# Substitutions in an antibody Fv directed at a barstar domain protein

The target is the barstar (barnase inhibitor) domain-containing protein of Saezia sanguinis.

Target sequence (residues cited without a prefix): MAQLRLVTLDLQALQTLNDLLDAFALAFEYAEGYSGKNPDSCIDILSGLRFPEQGMTRAHLAEDESILLRAIHMGEASNTIRQWLCTIVAAVNSRAGEMEQAPLIYLLLTE

Starting Fv (heavy chain H: and light chain L:, each numbered sequentially): VH: EVQLQQSGPELVKPGASVKMSCKASGYVDLYESIHWVKQKPGQGLEWIGYIVFYNGVTKYNEKFKGKATLTSDKSSSTAYMELSSLTSEDSAVYYCARGLIMRYWGQGTLVTVSA VL: DIVMTQSPATLSVTPGDRVSLSCRASQSIGYNVHWYRQKSHESPRLLIKYALFLESGIPSRFSGSGSGSDFTLSINSVEPEDVGVYYCQNSYTTVTTFGSGTKLEIK

Structure prediction before any mutation:
């Protein structure tokens, strides 16, 4: 039985990829020295949530714990933001899948 | 800087097996996968599969199941690929690469299958 | 498996030309495409990651564009050292695939 931690992102004010990446950094409490300023580094940092020894985030997940990412105002987001959100989620879930772990992030789309 | 050093070229007979190595050095992330890629002379890149140092998990392209076997030694940061029941179709350069985004590549191991 | 279709198969150019190489995925994959160049007798080299982002150390004349299922690698002004075969790669799932390649050569 997977444990879920709820994290909420409000997509209404996000206009650029950098806005989305900054929202991830805030929501997932990146450690000092980890900025996540491009999708590659963002995916690496998020993939480390289940590996506290890597020290990339102050927030951590258990090995069987996943994020329930509630993306509100999805209809107000640009197509670019929607595609990057899905790209990042797919990439972190693929990294977890390479380890034969449960998906890291489950998307919940709401108004 | 990360480097991947592959074992030297192999000249082998049909029906034999060959085992090649890929040693990672520099900063090594044990949680990233090591991927293997085949390239026949004058042809494109064909993904074989990966292995993860951290837990030994493997995944194979269906085409290479039964042909390739991936193993690793976490303590030496070395991945291995064994090819079995060799035929002329197995003559190729075999690369290892680190990560799903293949940022770091080994120099390749040439395998020549000749009677 | 996601099929990556590259075109053209061969592109012959003059130094200084602006060129574009095409890669099409058999399904939408967002930005999960990466581009490599392989020079003769060398290992492939990563040029562009996530469709748009230039890898460190790659000259700024290289750029990537596209999303979804249609992707383009562009070279603003081709130089002689750009000769080689260019491959696109999908990383949408744990099963990765390469395109068949585009050979870039100088007339």

All structures are computed models, and all effects on binding are predicted from them rather than measured.

1. The first variant puts phenylalanine in place of H:Tyr31, which rests against Phe51, Gln54 and Met99 and hydrogen-bonds to Glu53. The substitution is predicted to destabilize the complex and is dropped. The ring still meets Phe51 and Gln54 but loses Glu53 and Met99, suggesting that the hydroxyl helps anchor it.

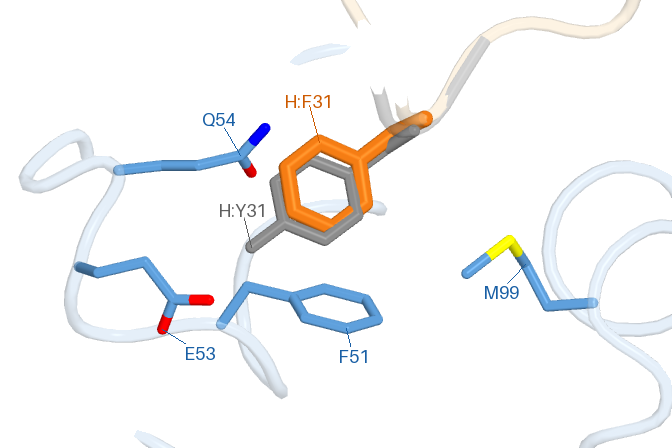
Phenylalanine (orange) in place of H:Tyr31 (gray), with target residues Phe51, Glu53, Gln54 and Met99 (blue). Dashes in these pictures mark polar contacts in a single prediction; the text goes by what most predictions agree on, which may be fewer bonds.

2. Valine in place of H:Tyr31 accompanies tryptophan in place of L:Tyr50, which contacts Asp40, Ile43, Trp84 and Thr87. The pair is predicted to destabilize the complex. Valine loses Glu53 and Gln54, tryptophan trades Asp40 for Pro39 and Ala91, and L:Leu52 leaves Trp84. The missing hydrogen bond or the bulkier ring could be responsible.

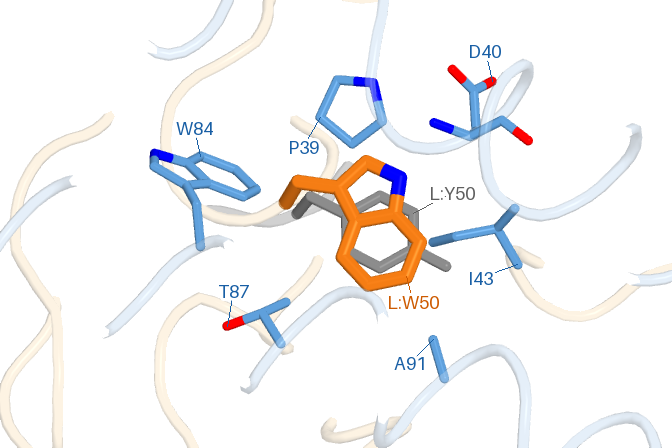
Tryptophan in place of L:Tyr50, near Pro39, Asp40, Ile43, Trp84, Thr87 and Ala91.

3. Asparagine takes the place of H:Ser33, which hydrogen-bonds to Glu98, and tryptophan that of H:Tyr50, which lies against the same glutamate. A large destabilization is predicted. No reliable binding arrangement emerges, so crowding of Glu98 by the larger side chains is only a conjecture.

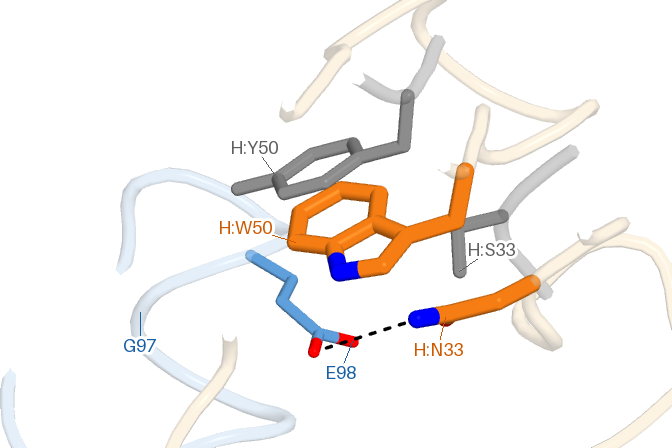
Asparagine in place of H:Ser33 and tryptophan in place of H:Tyr50, with Gly97 and Glu98.

4. This variant has leucine in place of L:Gly30, which only grazes Thr87. It is predicted to stabilize the complex and replaces the starting design as the current lead. Leucine settles against Cys86 and Thr87, probably burying helix surface that glycine cannot cover.

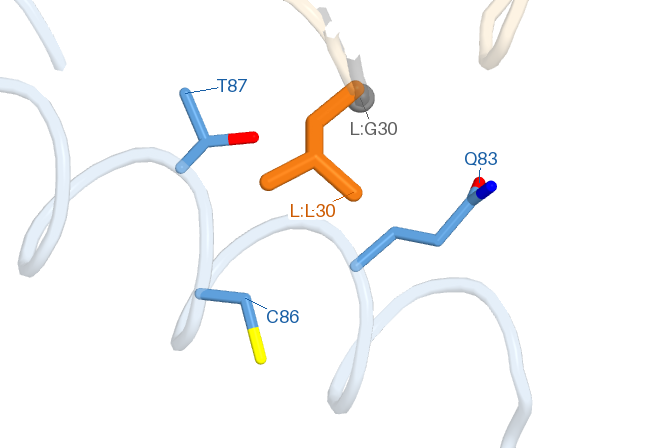
Leucine in place of L:Gly30, beside Gln83, Cys86 and Thr87.

5. Serine stands in place of L:Thr94, which contacts the target's Ser94, Gly97 and Glu98. The change is predicted to destabilize the complex. Serine merely brushes Ser94 and Glu98, and hydrogen bonds disappear between H:His35 and Glu98, H:Tyr50 and the Glu98 backbone, and the L:Tyr92 backbone and Ser94. Threonine's methyl group may keep this region in register.

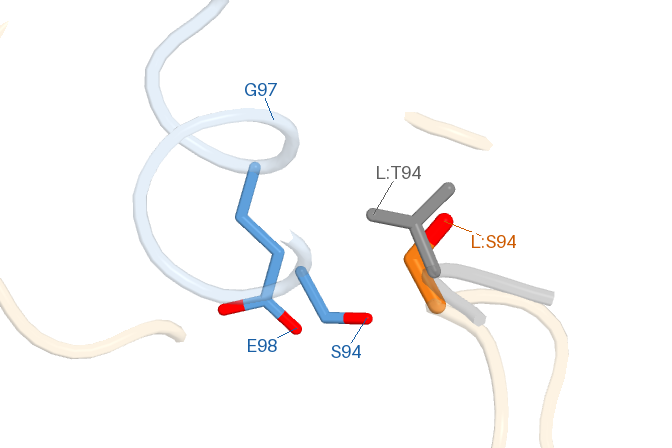
Serine in place of L:Thr94, facing the target's Ser94, Gly97 and Glu98.

6. Lysine is introduced in place of L:Tyr31, which lies along Gln83, Trp84 and Thr87 and hydrogen-bonds to Thr87 through its backbone. Predicted stability is about the same, and tyrosine stays. Lysine retains the backbone bond and the packing against Trp84 and Thr87, so its long aliphatic stem may substitute for the ring.

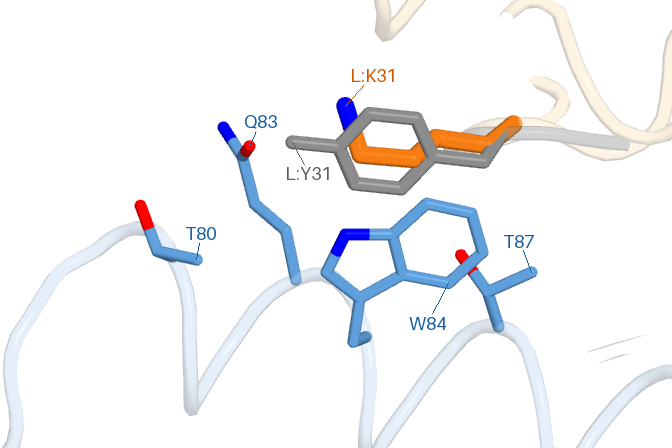
Lysine in place of L:Tyr31, with Thr80, Gln83, Trp84 and Thr87.

7. Arginine takes the place of H:Tyr50, which in the current lead leans on Glu98 and hydrogen-bonds to its backbone. This is predicted to destabilize the complex severely. Arginine forms a salt bridge with Glu98, and H:Ile101 reaches Asp40, but H:His35 loses its bond to Glu98 while L:Tyr92 and L:Thr94 lose contacts with Ser94. The new charge pair apparently disrupts a network worth more than it supplies.

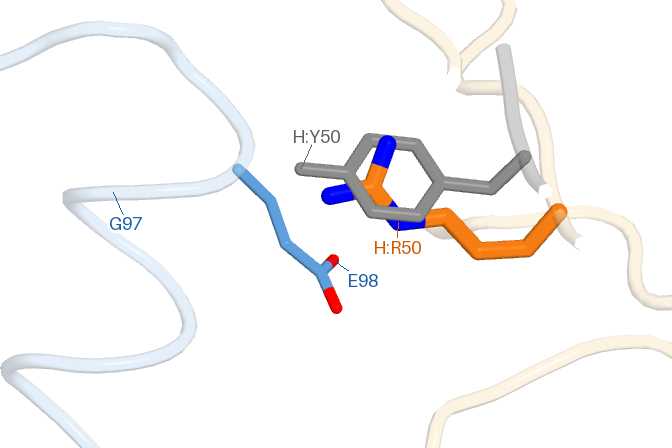
Arginine in place of H:Tyr50, next to Gly97 and Glu98.

8. Here arginine stands in place of L:Tyr92, which touches Ala90 and hydrogen-bonds to Ser94 through its backbone. The substitution is predicted to be roughly neutral and is not kept. The backbone bond survives while the Ala90 contact goes, implying that the ring contributes little.

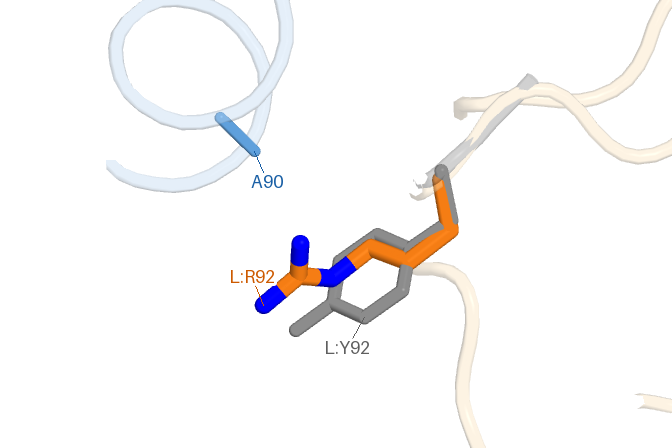
Arginine in place of L:Tyr92, with Ala90.

9. Alanine in place of H:Val57, which contacts Glu100, is combined with leucine in place of L:Asn32, which skims Thr87, Ala90 and Ala91. Together they are predicted to stabilize the complex, and both join L:Leu30 in the current lead. Alanine meets Met99 and Glu100, leucine fits against Thr87, H:Val52 reaches Glu98, and H:Glu32 no longer sits near the like-charged Asp44. Meanwhile, H:Tyr50 loses its bond to the Glu98 backbone and L:Tyr50 leaves Thr87. Better nonpolar packing may explain the gain, though neither substitution can be credited alone.

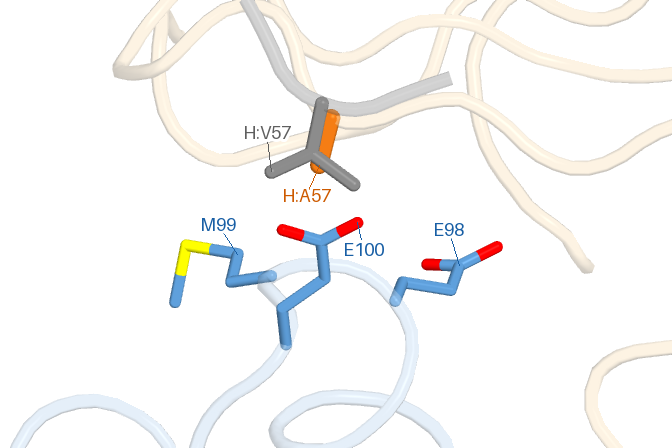
Alanine in place of H:Val57, alongside Glu98, Met99 and Glu100.

10. Arginine is put in place of H:Glu32, which has only marginal contact with Arg95. Predicted stability hardly moves, and glutamate remains. The arginine forms a salt bridge with Asp44 but also lies against the positive Arg95, so attraction and repulsion may cancel.

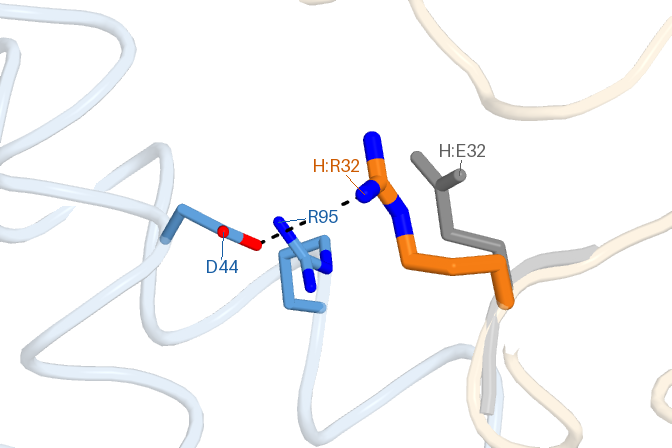
Arginine in place of H:Glu32, with Asp44 and Arg95.

11. This variant has aspartate in place of H:Glu32, at the edge of Arg95, and methionine in place of L:Phe53, which covers Leu17, Pro39 and Trp84. No appreciable change in stability is predicted, and neither is retained. Aspartate scarcely reaches Arg95, while methionine contacts Asn38, Pro39 and Asp40. Losses elsewhere, including L:Leu52 against Trp84, may be offset by H:Tyr54 meeting Met99 and the L:Tyr92 backbone bonding to Ser94.

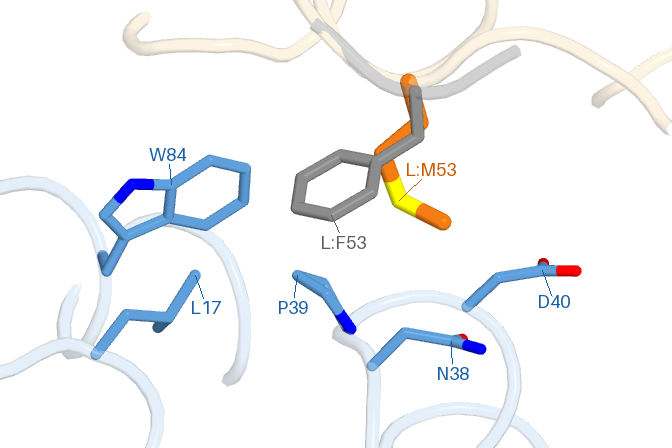
Methionine in place of L:Phe53, among Leu17, Asn38, Pro39, Asp40 and Trp84.

12. Threonine takes the place of L:Ser91, which lightly touches the target's Ser94. The complex is predicted to be about as stable as before, and the current lead stands. Threonine is equally peripheral, so its methyl group presumably finds little to bury. Elsewhere, H:Tyr54 replaces H:Ala57 against Met99.

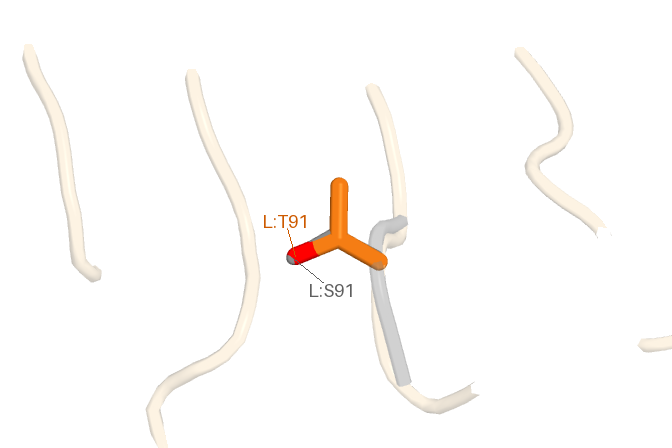
Threonine in place of L:Ser91, with no target residue near enough to draw.

13. Aspartate in place of H:Val52, which contacts Glu98 and Met99, is paired with serine in place of L:Leu30, which covers Cys86 and Thr87. The combination is predicted to destabilize the complex greatly. The Fv cannot be placed with confidence, leaving no contacts to interpret. Repulsion from Glu98 and loss of the leucine's packing are both plausible causes.

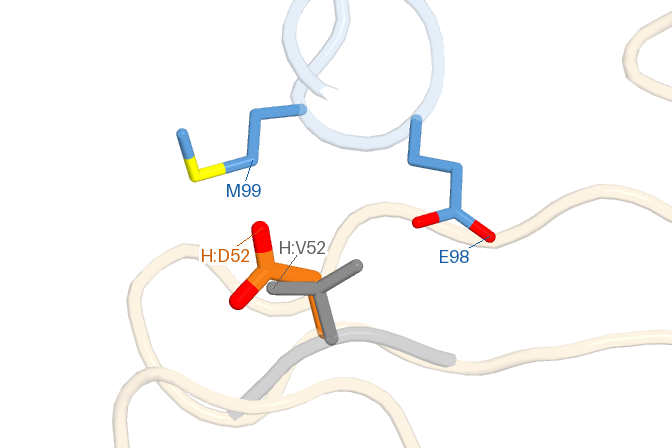
Aspartate in place of H:Val52, overlaid on the earlier design's pose with Glu98 and Met99.

14. Phenylalanine stands in place of L:Tyr50, which now contacts Asp40, Ile43 and Trp84. The predicted effect is negligible, and tyrosine is kept. Phenylalanine preserves these contacts and adds Pro39, suggesting that this hydroxyl, unlike that of H:Tyr31, is dispensable.

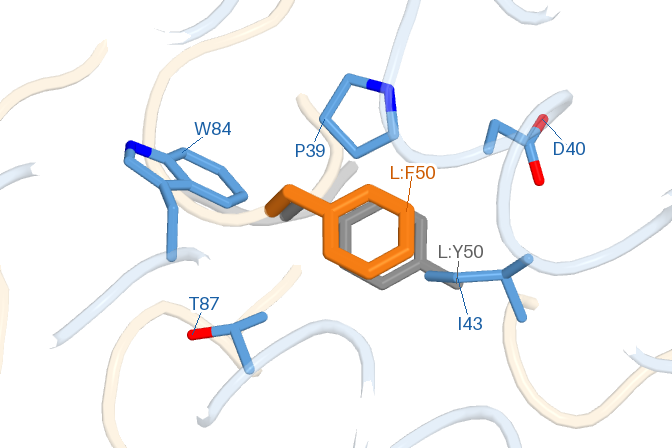
Phenylalanine in place of L:Tyr50, with Pro39, Asp40, Ile43, Trp84 and Thr87.

15. Glycine takes the place of L:Tyr31, which spans Gln83, Trp84 and Thr87, and valine that of L:Leu32, which rests on Thr87. These substitutions are predicted to destabilize the complex. Glycine keeps only the backbone bond to Thr87, and valine makes only glancing contact with Thr87 and Ala90. Heavy-chain contacts around Glu98 and Met99 also shift. Reduced coverage of the helix is a likely cause, although each substitution's share is unknown.

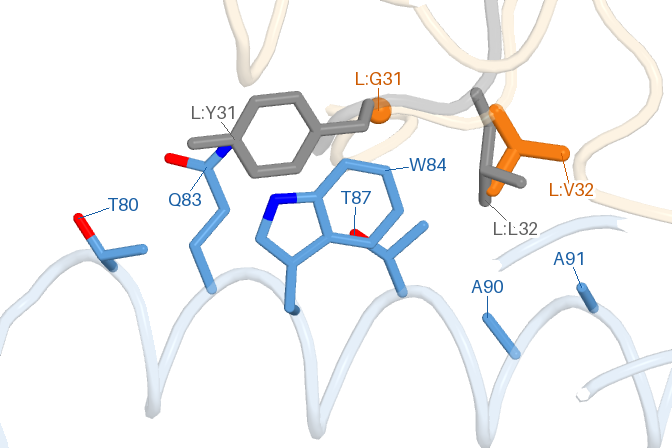
Glycine in place of L:Tyr31 and valine in place of L:Leu32, near Gln83, Trp84, Thr87 and Ala90.

16. Glutamine is introduced in place of H:Arg103, which forms a salt bridge with Asp40. Stability is predicted to remain similar, and arginine stays. Glutamine makes no lasting target contact, while H:Glu32 pairs with Arg95 and approaches Asp44. The lost bridge may matter little because L:Lys49 also engages Asp40.

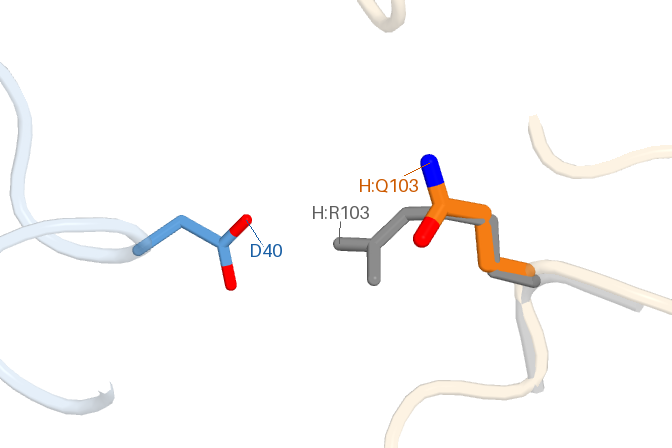
Glutamine in place of H:Arg103, with Asp40.

The best design overall is variant 9, with leucine in place of both L:Gly30 and L:Asn32 and alanine in place of H:Val57. Its interface is modelled with confidence, and its complex is predicted to be far more stable than the starting one.

Final sequence: VH: EVQLQQSGPELVKPGASVKMSCKASGYVDLYESIHWVKQKPGQGLEWIGYIVFYNGATKYNEKFKGKATLTSDKSSSTAYMELSSLTSEDSAVYYCARGLIMRYWGQGTLVTVSA VL: DIVMTQSPATLSVTPGDRVSLSCRASQSILYLVHWYRQKSHESPRLLIKYALFLESGIPSRFSGSGSGSDFTLSINSVEPEDVGVYYCQNSYTTVTTFGSGTKLEIK

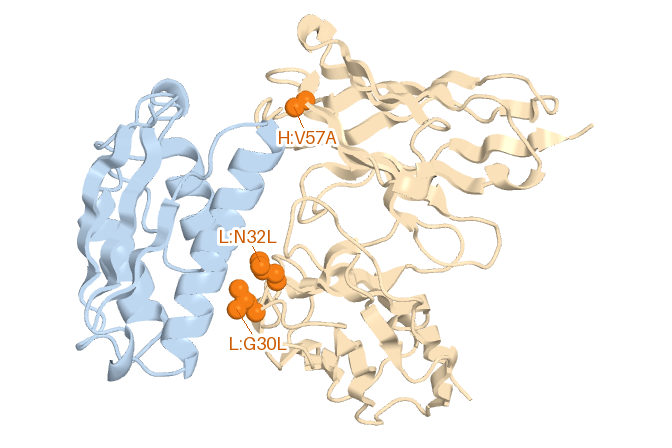
The whole final complex, with the target pale blue, the Fv pale orange and the side chains that differ from the start as orange spheres.

The predictions favor a binder that preserves a close fit around Glu98, with hydrogen bonds from H:Ser33 and H:His35 and packing from H:Tyr50, H:Val52 and L:Thr94. They also favor H:Tyr31, whose ring meets Phe51 and whose hydroxyl can bond to Glu53. The helix bearing Trp84, Cys86 and Thr87 appears to reward nonpolar coverage: L:Leu30, a ring or long side chain at L:31, and tyrosine or phenylalanine at L:50. L:Leu32 on that helix and the small H:Ala57 beside Met99 are favored as a pair.

The predictions argue against larger or charged replacements around Glu98 and against trimming H:Tyr31, L:Thr94 or the pair L:Tyr31 and L:Leu32. Adding a salt bridge to Asp44 or removing one from Asp40 makes little predicted difference, so shape and intact hydrogen bonds appear to matter more to this target than extra charge pairs.